The target is a STAS/SEC14 domain-containing protein from Hymenobacter.

Target sequence: MLKYSNDNLTVIVEPSSGILRAAWARPLLTANLIDSYYHLLQEAETHGRCRFWHLDLRMRIWPAATFMHWLGETFAPLATQRLGGPVYAACWVTSQHQPHVDDAVTTAMLARTNAAGLHPVFFSSEPAARAWLLEQQAQDKVS

Starting minibinder: PPLSPEDRRRLLAFTRFVRANPDRFLEEMTDEQAEALAEQIPDYDDDESAELVAEVRGLIREYRAIKAFRRARR

Backbone model:
């Protein structure tokens, strides 16, 4: 199992499944969150150009609008380019995040991210997040 | 009115400090200091000052959200 870890972020790429698993240890300021996403992308690119991400967001606060704009304008195009295709991010969240997940503002703020090929989908259940990723992998092989 | 040159330098120094020392910022700033800083930041029509002010307001907002998260998860 391939692992990257620092005080803020752990990244493991599962060799058998080809799923990248990332977990944040604490809430981060926007600049540090952005840095952690660049580290995540570097690990994904280095370890098989993995496009199927399981993101454990339970220890994060809901991100600022500036992060969400950066995600769609800068990160999503970069990630899809470097990894060679669409990216599927199963985001494991808590009940504290659920009002944001349900908010239409969140859908609107993620529209550019989705259009660029980075597809975050939110789950309150870890097994549901994993099952969804396995479905995306299966569909991707048929395409 | 635009930020005075002194206030601008102070806010720039603050943003640089936070970037280099995020843990110290989160641990050492008090709610009273955050509120006082928020009260000092008026609305500006100067494009250069507006970006700096927005960055500082964003840091205060994130400070408060992180502190609230930590209190809730004790």
């Amino acid at each position: 199992m391939l692992k990257y870890s620092n005080d803020n972020l752990t990244v493991i790429v599962e060799p058998s499944s080809g799923i990248l698993r990332a977990a944040w240890a604490r809430p981060l300021l926007t600049a540090n969150l952005i840095d952690s996403y660049y580290h995540l992308l570097q690990e994904a690119e280095t370890h098989g150009r993995c496009r199927f991400w399981h993101l454990d967001l339970r220890m994060r606060i809901w991100p600022a609008a500036t992060f969400m704009h950066w995600l769609g304008e800068t990160f999503a195009p970069l990630a899809t380019q470097r990894l060679g295709g669409p990216v599927y991010a199963a985001c494991w969240v808590t009940s504290q995040h659920q009002p944001h997940v349900d908010d239409a503002v969140t859908t609107a703020m993620l529209a550019r991210t989705n259009a660029a090929g980075l597809h975050p989908v939110f789950f309150s259940s870890e097994p549901a997040a994993r099952a969804w990723l396995l479905e995306q992998q299966a569909q991707d092989k048929v395409s | 009115p635009p930020l005075s040159p002194e206030d601008r330098r102070r806010l720039l120094a603050f943003t640089r400090f936070v970037r280099a020392n995020p843990d110290r910022f989160l641990e050492e700033m008090t709610d009273e200091q955050a509120e006082a800083l928020a009260e000092q930041i008026p609305d500006y029509d100067d494009d250069e000052s507006a970006e700096l002010v927005a960055e500082v307001r964003g840091l205060i907002r994130e400070y408060r959200a992180i502190k609230a998260f930590r209190r809730a998860r004790r």

All structures and outcomes here reflect a computed view of the interface, and none is a laboratory measurement.

Step 1 applies p.Pro22Tyr/p.Phe25Leu to the starting binder and is predicted to impair binding severely. Originally these helix 2 residues rest against target Asn32 and Leu29, respectively. The variant cannot be placed reliably, and either mutation could be responsible. The starting design remains the incumbent, the best so far.

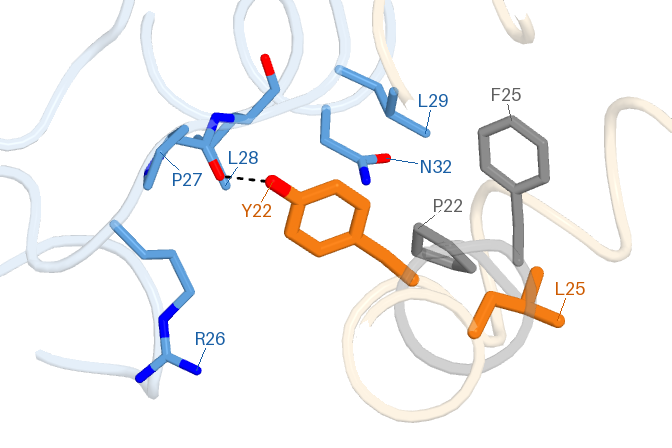
Binder p.Pro22Tyr/p.Phe25Leu near target Leu29 and Asn32, with old side chains gray, new ones orange and target residues blue. Only one of the repeated predictions is pictured each time, with dashes for its possible hydrogen bonds; the text goes by what most predictions agree on, which may be fewer bonds.

In step 2, p.Val18Ser/p.Ala65Gly, predicted affinity decreases sharply. Binder Val18 (helix 1) only grazes target Leu29, as binder Ala65 (helix 4) does target Ile61, yet the variant has no dependable binding mode. Serine and glycine offer less nonpolar surface, and glycine loosens helices, so the fold may suffer. Neither is kept.

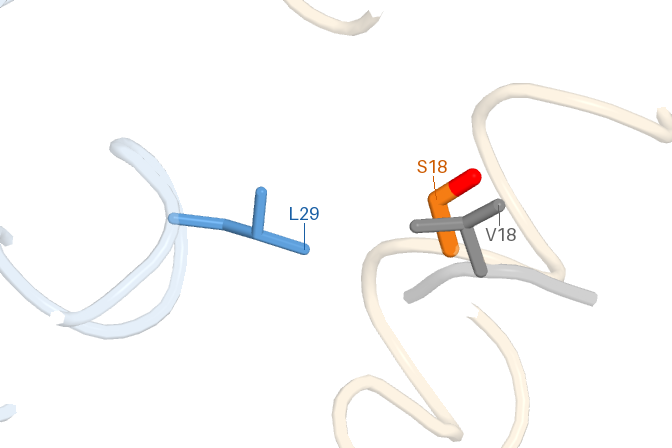
Binder p.Val18Ser beside target Leu29.

Step 3, p.Glu48Asp/p.Gly58Asp/p.Glu62Asp, is predicted to improve binding greatly and becomes the incumbent. All three sites lie on helix 4, though residue 48 makes no lasting target contact in either form. Where glycine offered nothing, binder Asp58 touches and hydrogen-bonds to target Thr66. Binder Asp62 gives up glutamate's packing against target Thr30, but still hydrogen-bonds to its backbone and side chain and lies against target Leu29.

Nearby, binder Leu59 now meets target Leu29, and binder Arg61 bonds to the backbone of target Trp62. The shorter acid at 62 may let the helix settle closer, although no single mutation can be credited.

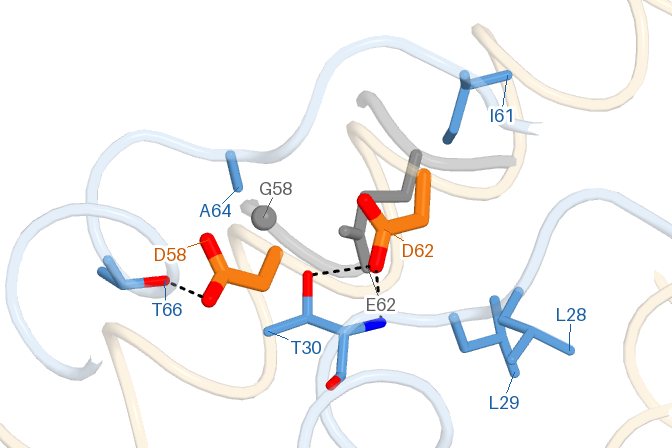
Binder p.Gly58Asp/p.Glu62Asp with target Leu29, Thr30 and Thr66.

Step 4 introduces p.Ile66Phe/p.Phe69Ser/p.Arg73Phe, which is predicted to be strongly deleterious. In the incumbent, this end of helix 4 covers a nonpolar patch: Ile66 lies on target Pro27, Leu28, Leu29 and Ile61, binder Phe69 on target Pro27, Met59 and Ile61, and binder Arg73 on target Met59. The variant finds no convincing placement and is dropped. Serine may leave the patch bare, while a ring at 66 may crowd it.

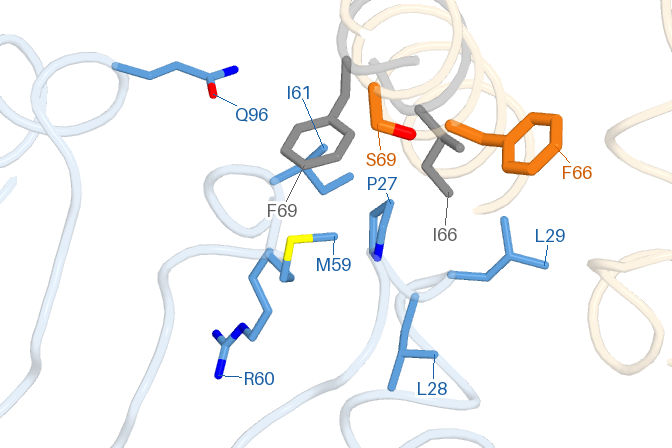
Binder p.Ile66Phe/p.Phe69Ser, overlaid on the incumbent's pose, with target Pro27, Met59 and Ile61.

With p.Arg19Val/p.Ala65Val in step 5, predicted affinity falls steeply, so the incumbent stays. Its Arg19, on helix 1, leans on target Ala31, and its Ala65 sits against target Ile61. The variant's position is too uncertain to assign contacts. Valine's branched side chain is a poor helix former, a possible cost at both sites.

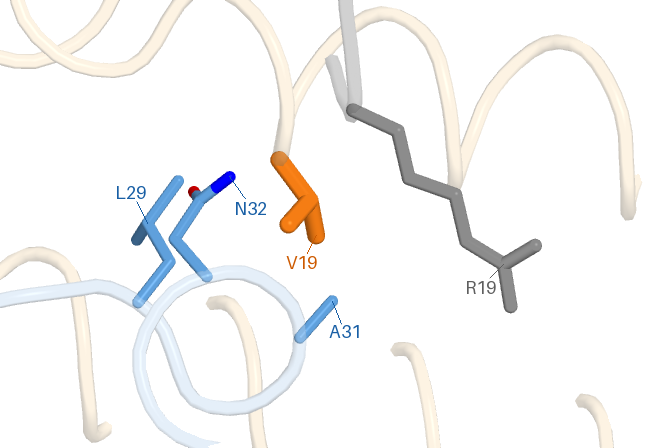
Binder p.Arg19Val, superimposed on the incumbent's pose, near target Ala31 and Asn32.

Step 6, p.Arg19Leu/p.Pro22Gln/p.Ala65Phe, is predicted to impair binding heavily and is discarded. The replaced residues touch target Ala31, Asn32 and Ile61, respectively, and no trustworthy complex emerges afterward. Phenylalanine may be too bulky for alanine's place, or leucine too nonpolar for position 19, but the effects cannot be separated.

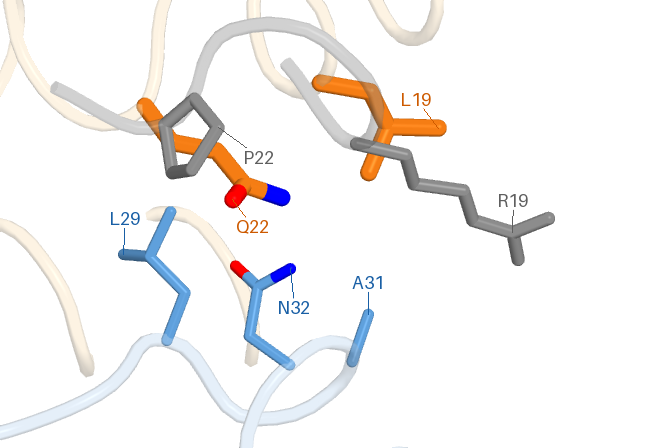
Binder p.Arg19Leu/p.Pro22Gln, laid over the incumbent's pose, with target Leu29, Ala31 and Asn32.

For step 7, p.Arg61Tyr/p.Tyr63Leu/p.Arg73Tyr, the prediction is a large decrease in affinity, and the incumbent holds. Locally, helix 4 looks well served. Its Tyr61 retains the bond to the backbone of target Trp62 and spreads over target Trp62, Pro63 and Ala64. Binder Leu63 engages target Leu29 more fully, and binder Tyr73 still covers target Met59. However, binder Pro22 and Phe25 lose hold of target Asn32 and Leu29, suggesting that the gains come at the expense of helix 2.

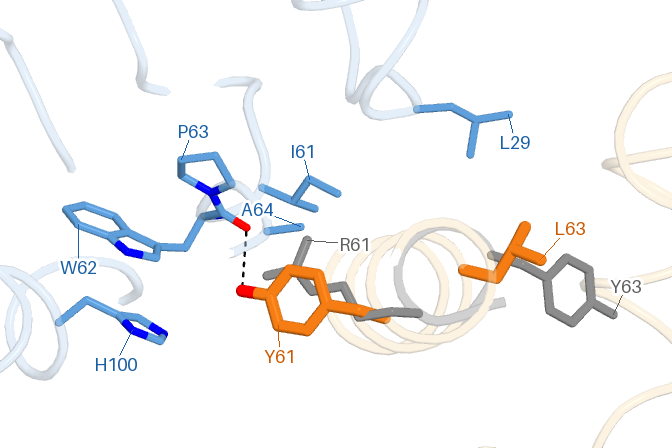
Binder p.Arg61Tyr/p.Tyr63Leu among target Leu29, Trp62, Pro63 and Ala64.

The step 8 pair, p.Arg64Leu/p.Arg73Asn, is predicted to be highly deleterious and is not retained. Binder residue 64 has no stable target contact before or after, while Asn73 leaves target Met59 and merely brushes target Gln96. Binder Pro22 and Phe25 again lose their packing, a distant effect that the local contacts do not explain.

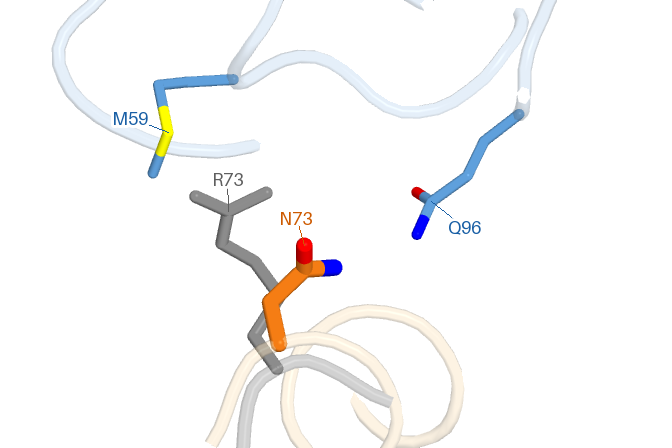
Binder p.Arg73Asn with target Met59 and Gln96.

Step 9 makes p.Pro22Asp/p.Ala65Arg, and predicted affinity drops far below the incumbent's. Charged side chains replace compact ones that sat against target Asn32 and Ile61, and the binder no longer docks with any certainty. A charge beside target Ile61 may be costly, as may the loss of proline. Both mutations are set aside.

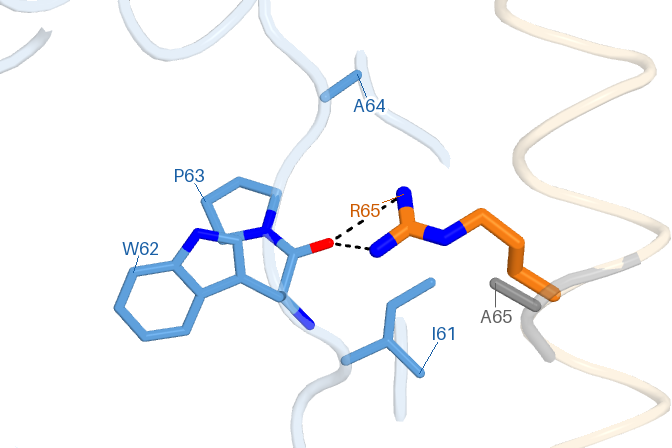
Binder p.Ala65Arg near target Ile61, Trp62, Pro63 and Ala64.

Step 10, p.Val18Ala/p.Arg19Lys, is predicted to be beneficial, and both mutations join the incumbent. Binder Ala18 skims target Leu29, as valine did. Binder Lys19 preserves the contact with target Ala31, hydrogen-bonds through its own backbone to target Asn32 and forms a salt bridge with target Asp35. Meanwhile, binder Pro22 shifts from target Asn32 to Leu29. The new polar links plausibly explain the gain, though the smaller residue at 18 may help them form.

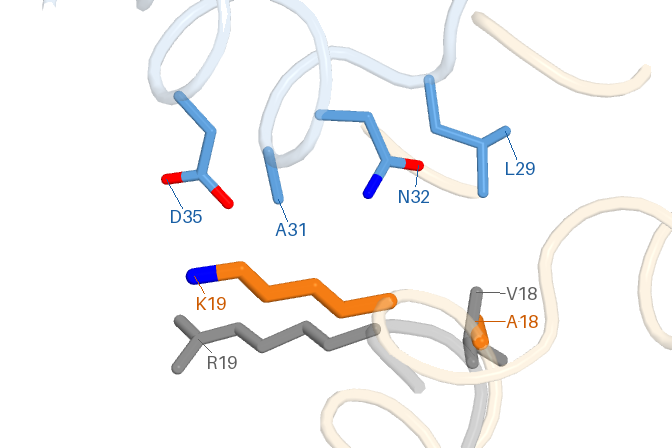
Binder p.Val18Ala/p.Arg19Lys with target Leu29, Ala31, Asn32 and Asp35.

In step 11, p.Thr15His/p.Gln40Arg/p.Arg64Phe is predicted to be neutral, leaving the incumbent in place. Binder His15 (helix 1) just reaches target Ala31, while binder positions 40 (helix 3) and 64 stay off the interface. Binder Arg61 adds a bond to the backbone of target Pro63, and binder Ile66 meets target Leu28, without evident benefit.

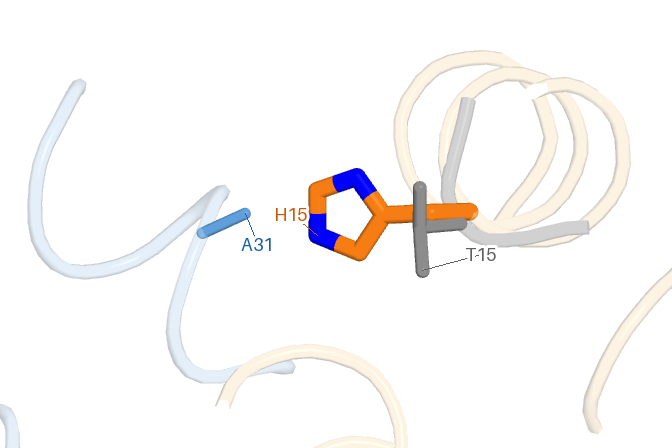
Binder p.Thr15His beside target Ala31.

Step 12 brings p.Phe25Ile/p.Asp58Glu/p.Asp62Glu, is predicted to impair binding greatly and is rejected. Binder Ile25 loses the ring's contact with target Leu29. The longer acids at 58 and 62 still hydrogen-bond to target Thr66 and Thr30, and even add packing. Yet binder Lys19 loses its links to target Asn32 and Asp35, and binder Arg61 its bond to target Trp62. The extra length may hold the binder in a less favorable position, although the lost ring could also matter.

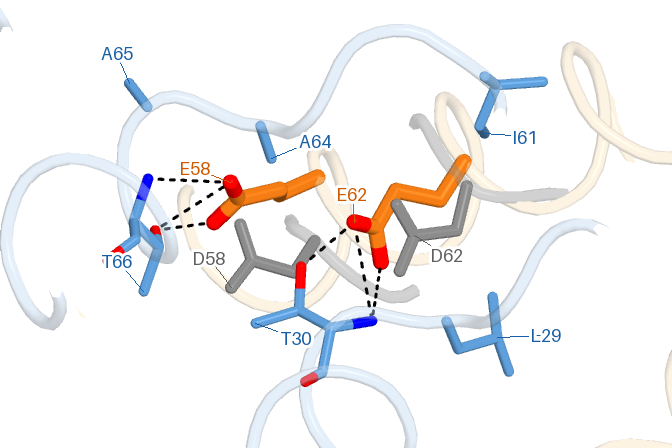
Binder p.Asp58Glu/p.Asp62Glu with target Leu29, Thr30, Ala64 and Thr66.

After p.Ala54Gln/p.Ala65Gln in step 13, predicted affinity is essentially unchanged, and the incumbent stands. On helix 4, Gln54 remains at the fringe of target Thr66, and binder Gln65 rests on target Ile61 as alanine did. The extra contacts of step 11 reappear, while binder Asp58 stops packing against target Thr66. Position 65 thus seems to have room for a flexible, uncharged side chain.

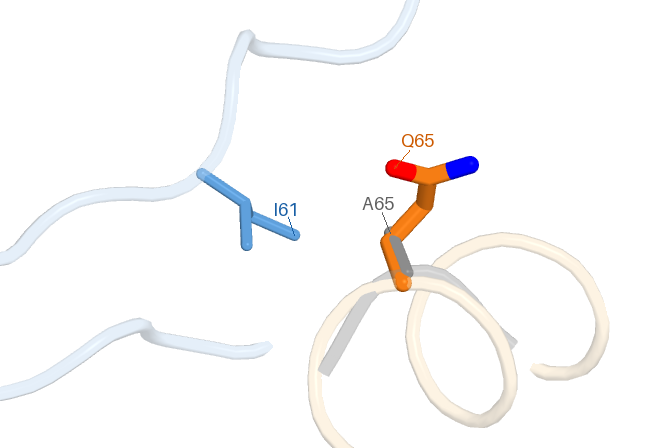
Binder p.Ala65Gln beside target Ile61.

Step 14, p.Asp62Glu/p.Phe69Leu/p.Arg73Lys, is predicted to be severely deleterious and is not carried forward. Binder Leu69 keeps target Ile61 but loses target Pro27 and Met59, and binder Lys73 hardly reaches that methionine. Binder Glu62 maintains its bonds to target Thr30, and both it and Asp58 gain contacts. Even so, binder Lys19 loses its salt bridge, and binder Arg61 parts from target Trp62 and Ala64. The echo of step 12 casts suspicion on glutamate at 62, though thinner cover of the nonpolar patch may contribute.

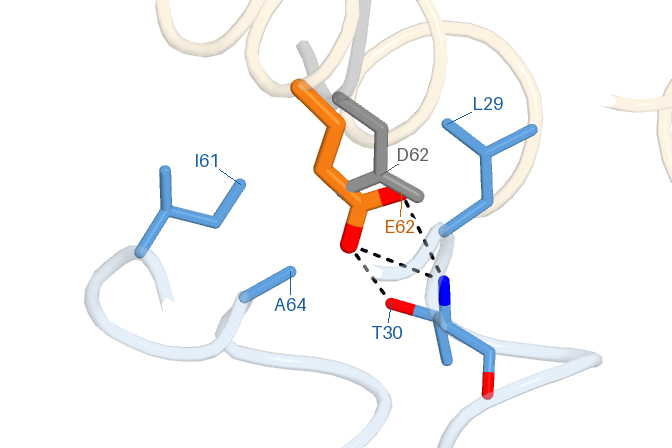
Binder p.Asp62Glu with target Leu29, Thr30, Ile61 and Ala64.

With step 15, p.Ala18Met/p.Phe69Met, predicted affinity decreases greatly, and the incumbent is retained. Binder Met69 holds target Pro27 and Met59 but trades target Ile61 for Arg60. Binder Met18 finds no steady partner on the target, and neighboring Lys19 loses target Ala31, Asn32 and Asp35. New packing by binder Asp62 and Tyr63 apparently cannot offset this release of helix 1, which either methionine might cause.

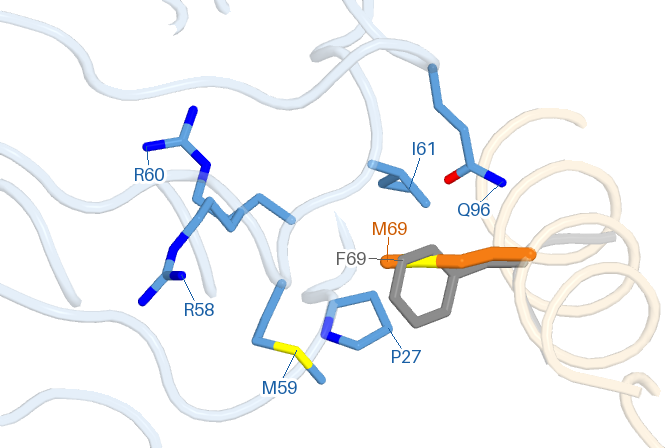
Binder p.Phe69Met among target Pro27, Met59, Arg60 and Ile61.

Step 16 combines p.Gln40Arg/p.Leu59Val/p.Arg73Asn, is predicted to have little effect on binding and is not adopted. Binder residue 40 stays clear of the target. Binder Val59 and Pro22 ease away from target Leu29, and binder Asn73 leaves target Met59, while binder Ile66 picks up target Leu28. The lost contacts appear dispensable here, so Asn73 alone is unlikely to explain step 8.

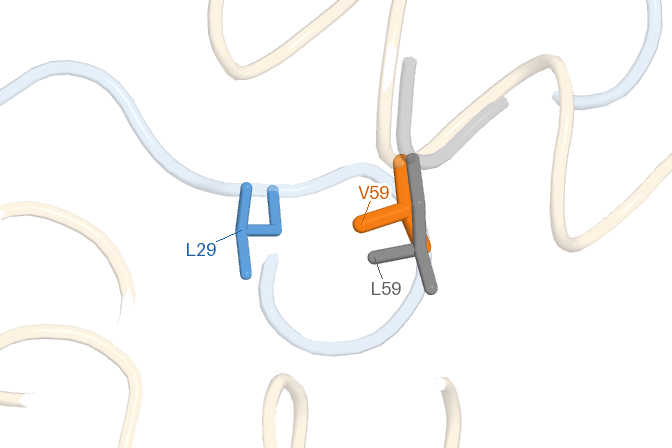
Binder p.Leu59Val beside target Leu29.

In step 17, p.Arg9Glu/p.Phe69Trp is predicted to be neutral, so the incumbent is unchanged. The charge reversal on helix 1 lies outside the interface. Binder Trp69 spans target Pro27, Met59 and Ile61 just as phenylalanine does, suggesting that either aromatic side chain suits this patch.

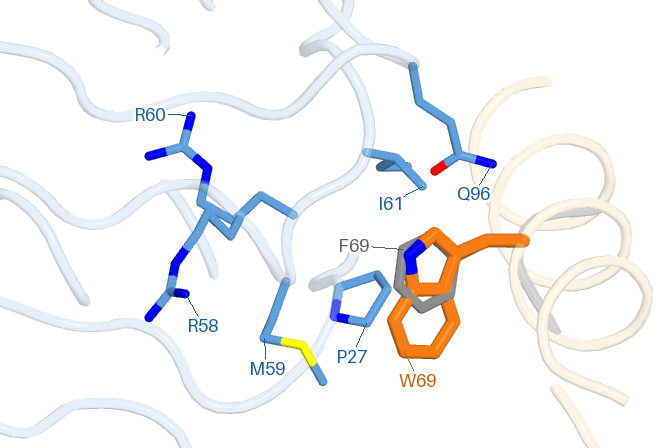
Binder p.Phe69Trp with target Pro27, Met59 and Ile61.

The best design overall comes from step 10. It carries p.Val18Ala/p.Arg19Lys/p.Glu48Asp/p.Gly58Asp/p.Glu62Asp, has a confidently modelled interface and is predicted to bind far better than the start.

Final sequence: PPLSPEDRRRLLAFTRFAKANPDRFLEEMTDEQAEALAEQIPDYDDDDSAELVAEVRDLIRDYRAIKAFRRARR

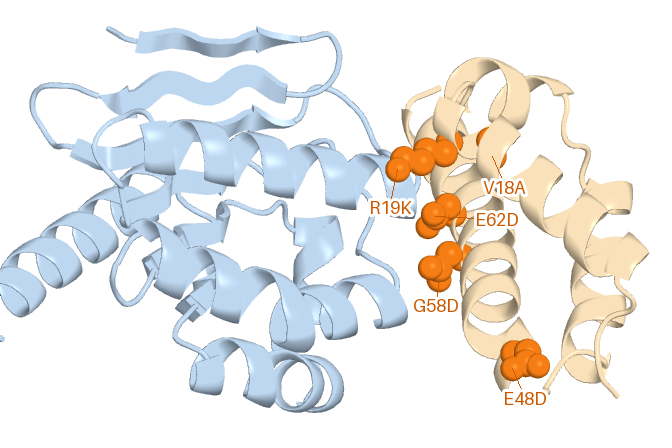
The final complex, with the target pale blue, the binder pale orange and side chains that differ from the start as orange spheres.

The predictions favor a binder that covers target Pro27, Leu29, Met59 and Ile61 with nonpolar side chains: Pro22 and Phe25 on helix 2, and Ile66 with phenylalanine or tryptophan at 69 on helix 4. Around these they favor polar anchors, namely binder Asp58 at target Thr66, binder Asp62 at target Thr30, binder Arg61 at the backbone of target Trp62, and binder Lys19, next to a small Ala18, at target Asn32 and Asp35. Binder position 65 accepts alanine or glutamine, and positions 59 and 73 allow some latitude.

Because the mutations come in groups, the cautions are inferences. The predictions disfavor lengthening the acids at binder positions 58 and 62, removing the rings at 25 or 69, replacing Pro22, making 19 nonpolar, and placing glycine, valine, phenylalanine or arginine at 65. Extra packing along helix 4 is not expected to help binding if helix 1 or helix 2 loses its hold in exchange.